# Side-chain swaps in a minibinder against an Arabidopsis Gnk2-homologous domain-containing protein

Target, an Arabidopsis Gnk2-homologous domain-containing protein: MYKHLLRKRCPRDKGAIIWYDQCLVDFSSLDTFGQINYDDNFCMPSTKNLIGDSISFEERLRLLDNLTEMAVTKIDRNIKGIKKAVLYAAGERRLGKNNLYGMVQCSGDLSVQGCNECMTYYTVHFQNCWKSKQGVRVLSRSCNFRYELYPFINPKGPYYTKF

Starting binder: EGKIDVDIYDLPGLFDDEDEVEDFLSFLLEILSSFFGDDDDVVEVTLELPYYTRNDPDEEKVATLTFPGPASANWYIRIIFNPEALRELAR

Modelled complex:
Amino acid sequence: MYKHLLRKRCPRDKGAIIWYDQCLVDFSSLDTFGQINYDDNFCMPSTKNLIGDSISFEERLRLLDNLTEMAVTKIDRNIKGIKKAVLYAAGERRLGKNNLYGMVQCSGDLSVQGCNECMTYYTVHFQNCWKSKQGVRVLSRSCNFRYELYPFINPKGPYYTKF
Amino acid sequence: EGKIDVDIYDLPGLFDDEDEVEDFLSFLLEILSSFFGDDDDVVEVTLELPYYTRNDPDEEKVATLTFPGPASANWYIRIIFNPEALRELAR
Repeated sequence: MYKHLLRKRCPRDKGAIIWYDQCLVDFSSLDTFGQINYDDNFCMPSTKNLIGDSISFEERLRLLDNLTEMAVTKIDRNIKGIKKAVLYAAGERRLGKNNLYGMVQCSGDLSVQGCNECMTYYTVHFQNCWKSKQGVRVLSRSCNFRYELYPFINPKGPYYTKF
Repeated sequence: EGKIDVDIYDLPGLFDDEDEVEDFLSFLLEILSSFFGDDDDVVEVTLELPYYTRNDPDEEKVATLTFPGPASANWYIRIIFNPEALRELAR
């Protein structure tokens, strides 16, 4: 049973969206198809702070930037039989005593440029939320990302990179 | 009529069998049915969702979900999955 639902309903003329840990369902106006929707976003940081010589903010941002680049450059011919950028990437990087794990995902209706813009916006917009934290999940209508100091994606899965 | 766009890059193959798929689809239908109700100007909307299971990976199947959607033609729906997280749910 799916237990981690974040339910939020917008006014009818703006659509509605429901988040949960494993899935996002978005019911929106067709006028917004292919456009970034900046409404309705969450930052869910870990309660644990980074301590001592932990992974820096710049290294975490760099992993997210590297994953975004992979998400927009990889093409999957099997998605609905159409050549399309995957708009998803996950991976890890060993940094000193720690391993950093990340994931980025953009809505499939976005262009390469839209996905890049969305990710840049939300990594900057929420930086005060996650800057000092061991992990975060940021959710929005158009893109989402996560990083942790522990694995949360199967590394044998598709679109996974060890940097 | 509205537009249905299901952004599923890895929904196929996330589940072992039909029971797991049906559990998830029942949950998804509950969500989809919760957006519009008696106070809205609605029509019946049909979503056809292709899938396969790991136990029968060569047979693509289609689930049909029916739920109330806006009578206006000016809408779409996106469903975006994290396949690794969904696999954990199926356990």

All structures and binding effects here are model predictions, not experimental findings.

## Step 1: F24M, N74H, Y76W, I79Q

The starting binder was the first template. On its strand 4, N74 hydrogen-bonded to target L30 and D31, and I79 grazed target C23 to V25. Y76 paired backbones with target S28, lay against L30 and F33, and hydrogen-bonded to T32. Binder F24, in helix 1, had no steady contact.

These swaps made the binder bind worse in the prediction, with no reliable pose. A bulkier ring or a newly polar side chain may have disturbed the strand pairing.

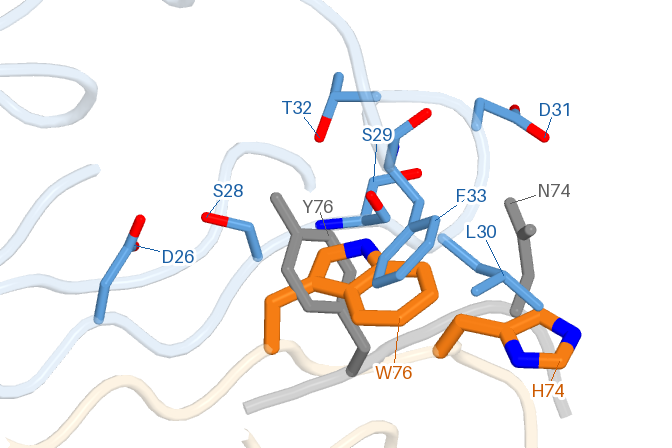
Y76W and N74H on the template's pose near target S28 to F33, with old side chains gray, new ones orange and target residues blue. Dashes in these pictures mark polar contacts in a single prediction; the text goes by what most predictions agree on, which may be fewer bonds.

## Step 2: D40E, P70I, Y76A, L86R

Binder loop residue D40 formed salt bridges with target R9 and R12. Binder P70 (strand 3) touched target F27, Y76 covered target L30 and F33, and L86 (helix 2) touched target Q22.

The set was predicted to be unfavorable for binding, and its placement was uncertain. Alanine removed the ring at 76, a plausible but unisolated cost.

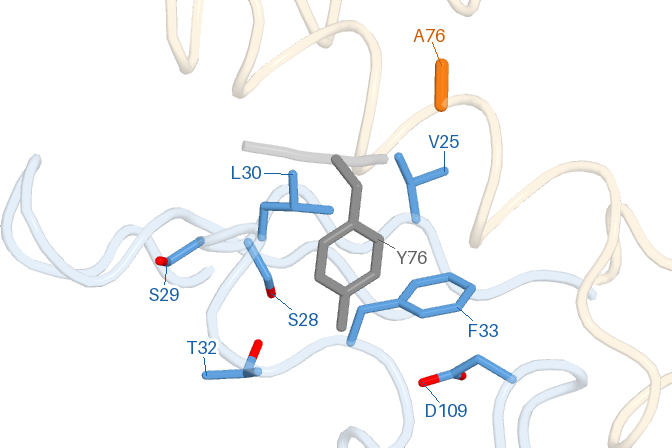
Y76A on the template's pose, with target S28, L30 and F33.

## Step 3: F35L, R78F, L86I

Binder F35, in helix 1, nestled against target A16, I18, V25 and F27. Binder R78, on strand 4, formed salt bridges with target D26 and D109, while L86 touched target Q22.

On this prediction, the swaps would make binding weaker. No dependable complex emerged, perhaps because phenylalanine could not answer the two acidic residues.

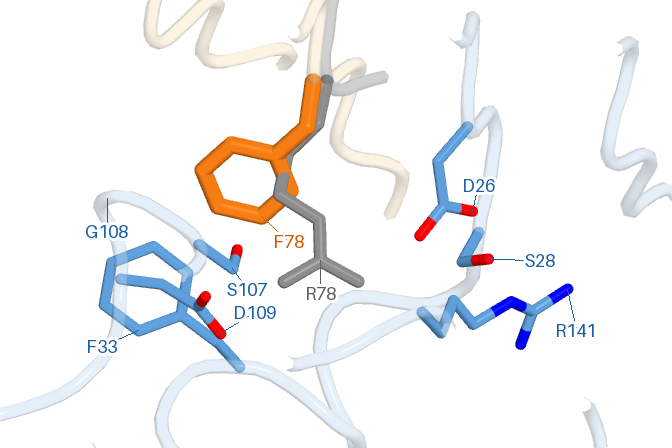
R78F with target D26, F33 and D109.

## Step 4: Y9N, Y76F

Binder loop residue Y9 rested on target Y88. Y76 offered both a ring to target L30 and F33 and a hydrogen bond to T32.

Computationally, this binder bound favorably compared with the template, and replaced it. The pose shifted, and N9 hydrogen-bonded to the backbone of target C106 and G108. F76 kept the strand pairing and ring contacts without the T32 bond, suggesting that the hydroxyl was dispensable. Either swap could have supplied the gain.

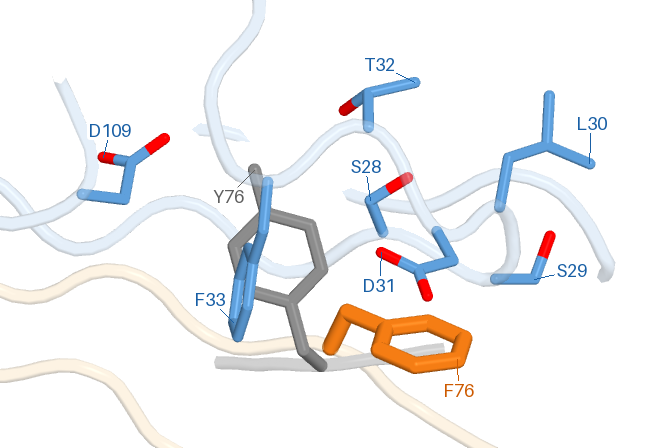
Y76F with target S28 to F33.

## Step 5: F35W, A85F

Binder F35 now lay against target A16 and F27, while A85, in helix 2, only brushed target D21 and Q22.

Given these swaps, the binder was expected to bind far worse. The model could not place it confidently; either enlarged side chain may have lacked room.

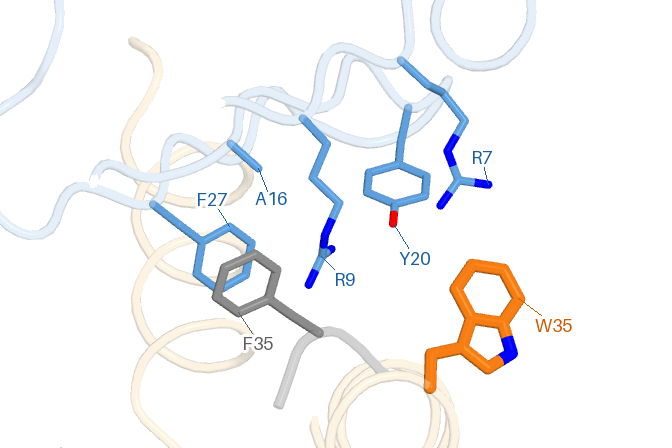
F35W on the template's pose, with target A16, Y20 and F27.

## Step 6: D7Y, N74Q

Binder D7, on strand 1, touched target F33 and G108 and hydrogen-bonded to the backbone of D109, despite their like charges. Binder N74 now only skimmed target S28 and S29.

This variant was a far worse predicted binder than the template, without a settled pose. Tyrosine may have been too large to reproduce the aspartate's backbone bond.

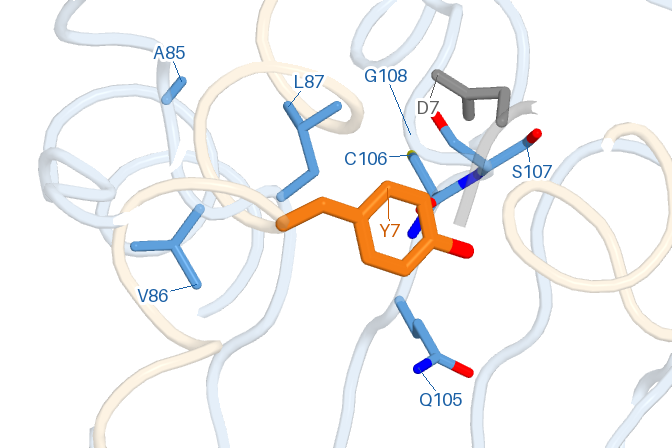
D7Y on the template's pose, with target Q105 to G108.

## Step 7: D5P, I80M, N82D, E84Q

Binder D5 (strand 1) touched target F33, and I80 (strand 4) lay against target L24, Q105 and S107. Binder loop residue N82 hydrogen-bonded to target D21 and Q22, while E84 (helix 2) formed salt bridges with target R137 and R146.

The swaps made modelled binding far worse and left the pose unresolved. Proline can disrupt a strand, and glutamine lacks the charge for those bridges, so several causes were plausible.

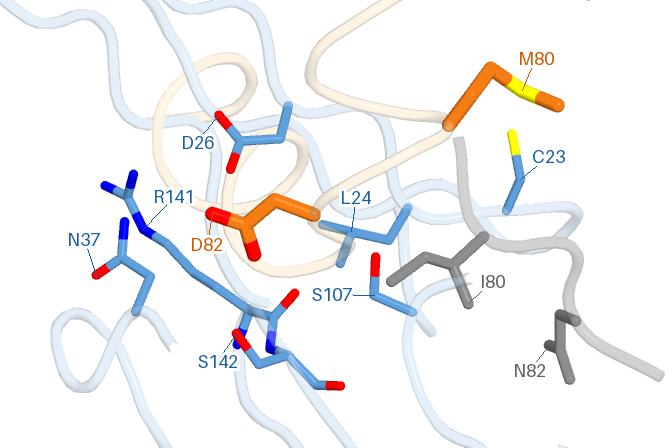
I80M and N82D on the template's pose, with target C23, L24 and S107.

## Step 8: D7E, F36Y

Binder D7 held the backbone of target D109, and F36, in helix 1, touched target F27.

The pair was computed to be unfavorable for binding. The pose shifted: Y36 still met target F27, but E7 lost the backbone bond and only grazed target F33. The extra methylene may have misplaced the carboxylate.

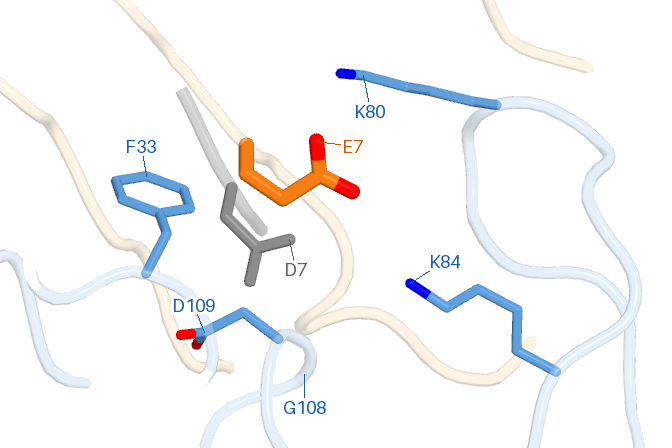
D7E with target F33, G108 and D109.

## Step 9: F35W, I77H

Binder F35 and strand 4 residue I77 both leaned on target F27, with F35 also reaching A16.

On this prediction, the pair would make binding much weaker. No trustworthy pose formed. Added bulk at 35 or polarity at 77 could have spoiled this hydrophobic cluster.

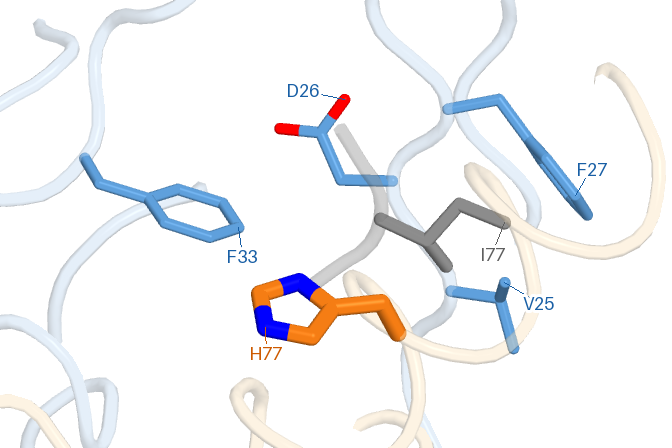
I77H on the template's pose, with target V25, D26 and F27.

## Step 10: F35I, N82L, E84Y

Binder F35 covered target A16 and F27, N82 bonded to target D21 and Q22, and E84 paired with target R137 and R146.

Computationally, this binder compared very unfavorably with the template, and its position was uncertain. Losing the ring at 35 or the charge at 84 may have been responsible.

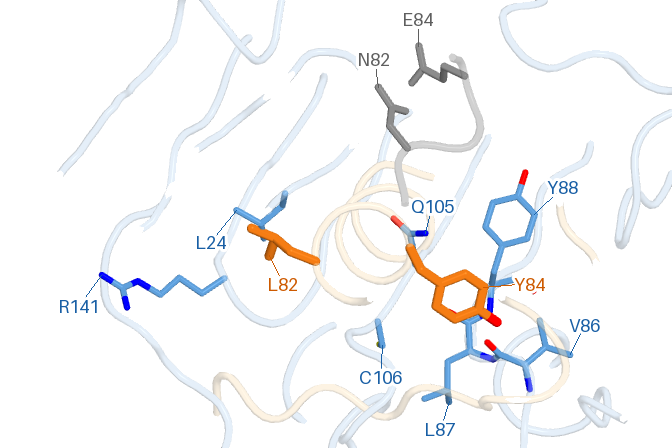
E84Y and N82L on the template's pose, with target L24, Y88 and Q105.

## Step 11: G13R, L14I

In a binder loop, G13 just brushed target P158, and L14 had no lasting contact.

With these swaps, the binder was predicted to bind far worse. It found no convincing pose, which such sparse contacts did not explain. The loop's own shape may have depended on these residues.

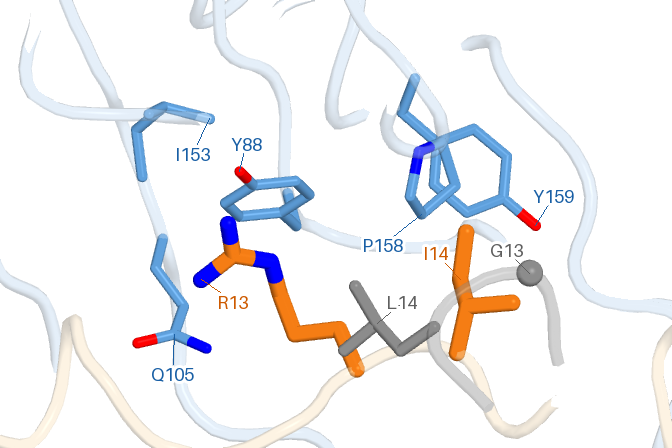
G13R and L14I on the template's pose, with target I153, P158 and Y159.

## Step 12: D7E, R78K, F81A

Binder D7 bonded to the backbone of target D109, and R78 bridged target D26 and D109. F81, on strand 4, hydrogen-bonded through its backbone to target Q105.

The variant was a much worse predicted binder than the template and could not be reliably placed. Lysine kept the charge but lacked arginine's broad hydrogen-bonding group, although D7E was also suspect.

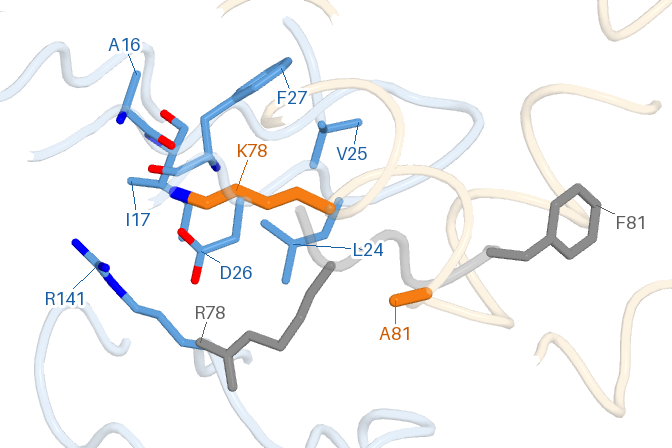
R78K and F81A on the template's pose, with target L24 to F27.

## Step 13: D7R, L32I

Binder D7 sat beside the like-charged target D109, and L32, in helix 1, touched target F27.

The swaps made predicted binding far worse, leaving no clear pose. Charge reversal brought no evident benefit. As with tyrosine and glutamate, the longer side chain at 7 may have forfeited a close fit.

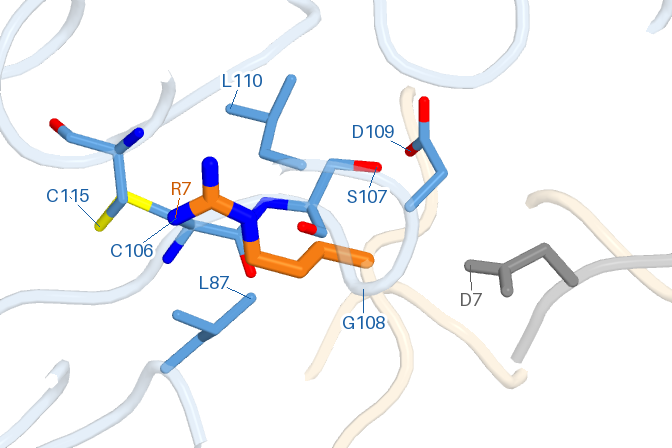
D7R on the template's pose, with target S107, G108 and D109.

## Step 14: F27Q, E84Y

Binder F27, in helix 1, lay against target Y20 and Q22, while E84 engaged target R137 and R146.

The pair was strongly unfavorable for modelled binding, and the arrangement remained undefined. Losing an aromatic contact, the salt bridges or both could account for this.

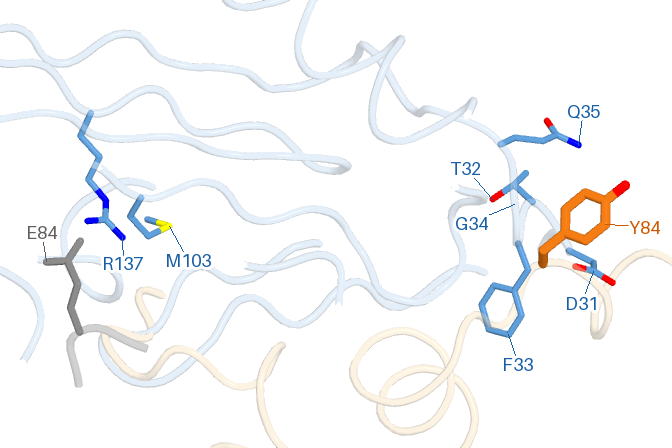
E84Y on the template's pose, with target M103 and R137.

## Step 15: D5V, P12G, N82F, L89K

Binder D5 touched target F33, and N82 bonded to target D21 and Q22. In binder loops, P12 touched target N78 and L89 had no steady partner.

On this prediction, the swaps would make binding much stronger, and the variant became the template. F82 kept the backbone pairing with target Q22 and reached C23, L24 and L139. V5 still met target F33, G12 skimmed target P158 and Y159, and K89 remained uninvolved. Binder N9 lost its bonds to target C106 and G108. New hydrophobic burial at 82 was a likely, though unisolated, contributor.

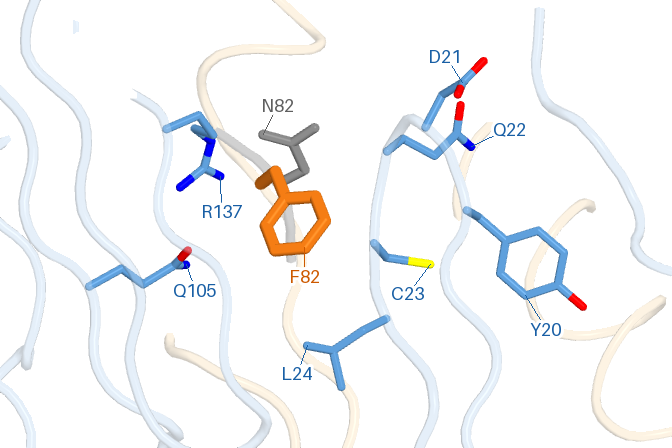
N82F with target Q22, C23 and L24.

## Step 16: L11A, Y52Q, F81A

In binder loops, L11 had no stable contact and Y52 rested on target R77. Binder F81 touched target Q22 and bonded through its backbone to Q105.

Computationally, this binder bound unfavorably compared with the template. A11 reached target Y88 and A81 kept the backbone bond, but Q52 only grazed target R77. Losing tyrosine's flat face against that arginine may have mattered.

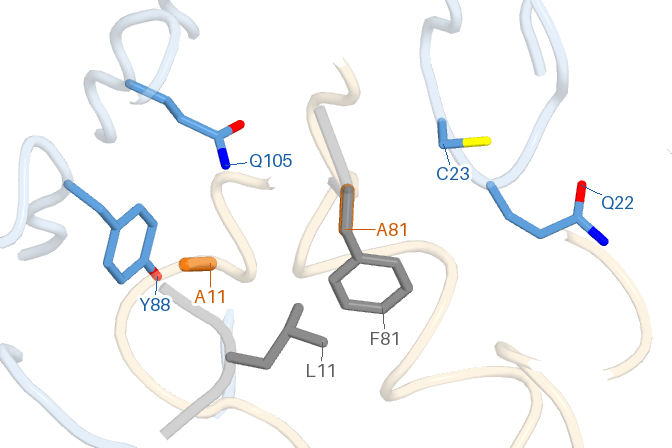
F81A and L11A with target Q22, Y88 and Q105.

## Step 17: A73E, F81A, E84D

Binder A73, on strand 4, had no steady contact. F81 met target Q22 and Q105, and E84 bridged target R137 and R146.

Given these swaps, the binder was predicted to bind better, so all were kept. E73 gained a salt bridge with target R12, and A81 retained the Q105 bond. The shorter D84 kept both bridges and lay against target M103 and F152. Better charge pairing may explain the gain. F81A had also appeared in variants predicted to be weaker, so its own effect remained unclear.

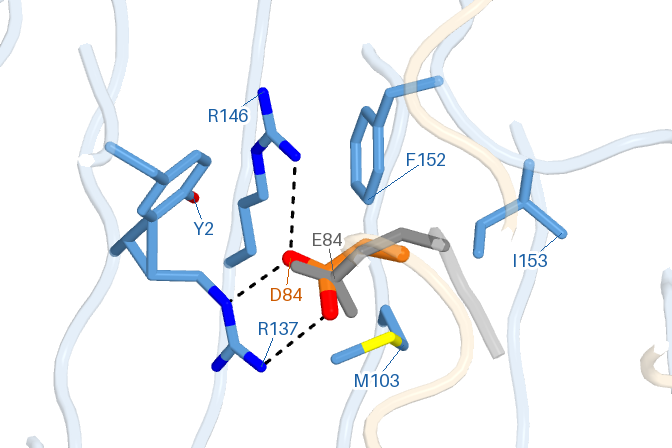
E84D with target M103, R137, R146 and F152.

## What the target wants

The best design came from step 17 and carried D5V, Y9N, P12G, A73E, Y76F, F81A, N82F, E84D and L89K. It had a confidently modelled interface and was predicted to bind far better than the start.

Final binder: EGKIVVDINDLGGLFDDEDEVEDFLSFLLEILSSFFGDDDDVVEVTLELPYYTRNDPDEEKVATLTFPGPASENWFIRIIAFPDALREKAR

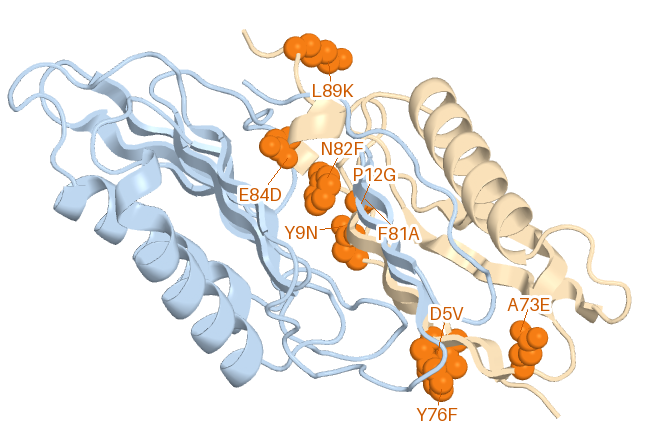
The final complex, with the target pale blue, the binder pale orange and side chains changed from the start as orange spheres.

The predictions favor a binder strand that pairs backbones with target Q22, L24, D26 and S28 through positions 82, 80, 78 and 76. They favor phenylalanine at binder 76 against target L30 and F33, and at 82 against target L24 and L139. Hydrophobic binder residues 31, 32, 35, 36 and 77 surround target F27, while the ring at binder 27 meets target Y20.

The favored charges are arginine at binder 78 for target D26 and D109, an acid at 84 for target R137 and R146, and acids at 39 and 73 for target R12. Binder 7 fared best as a short aspartate, despite the neighboring negative charge.

The predictions argue against lengthening binder 7, replacing F35 or R78, neutralizing 84, or putting polar residues in the hydrophobic cluster. Because swaps always came in groups, these preferences remain inferences.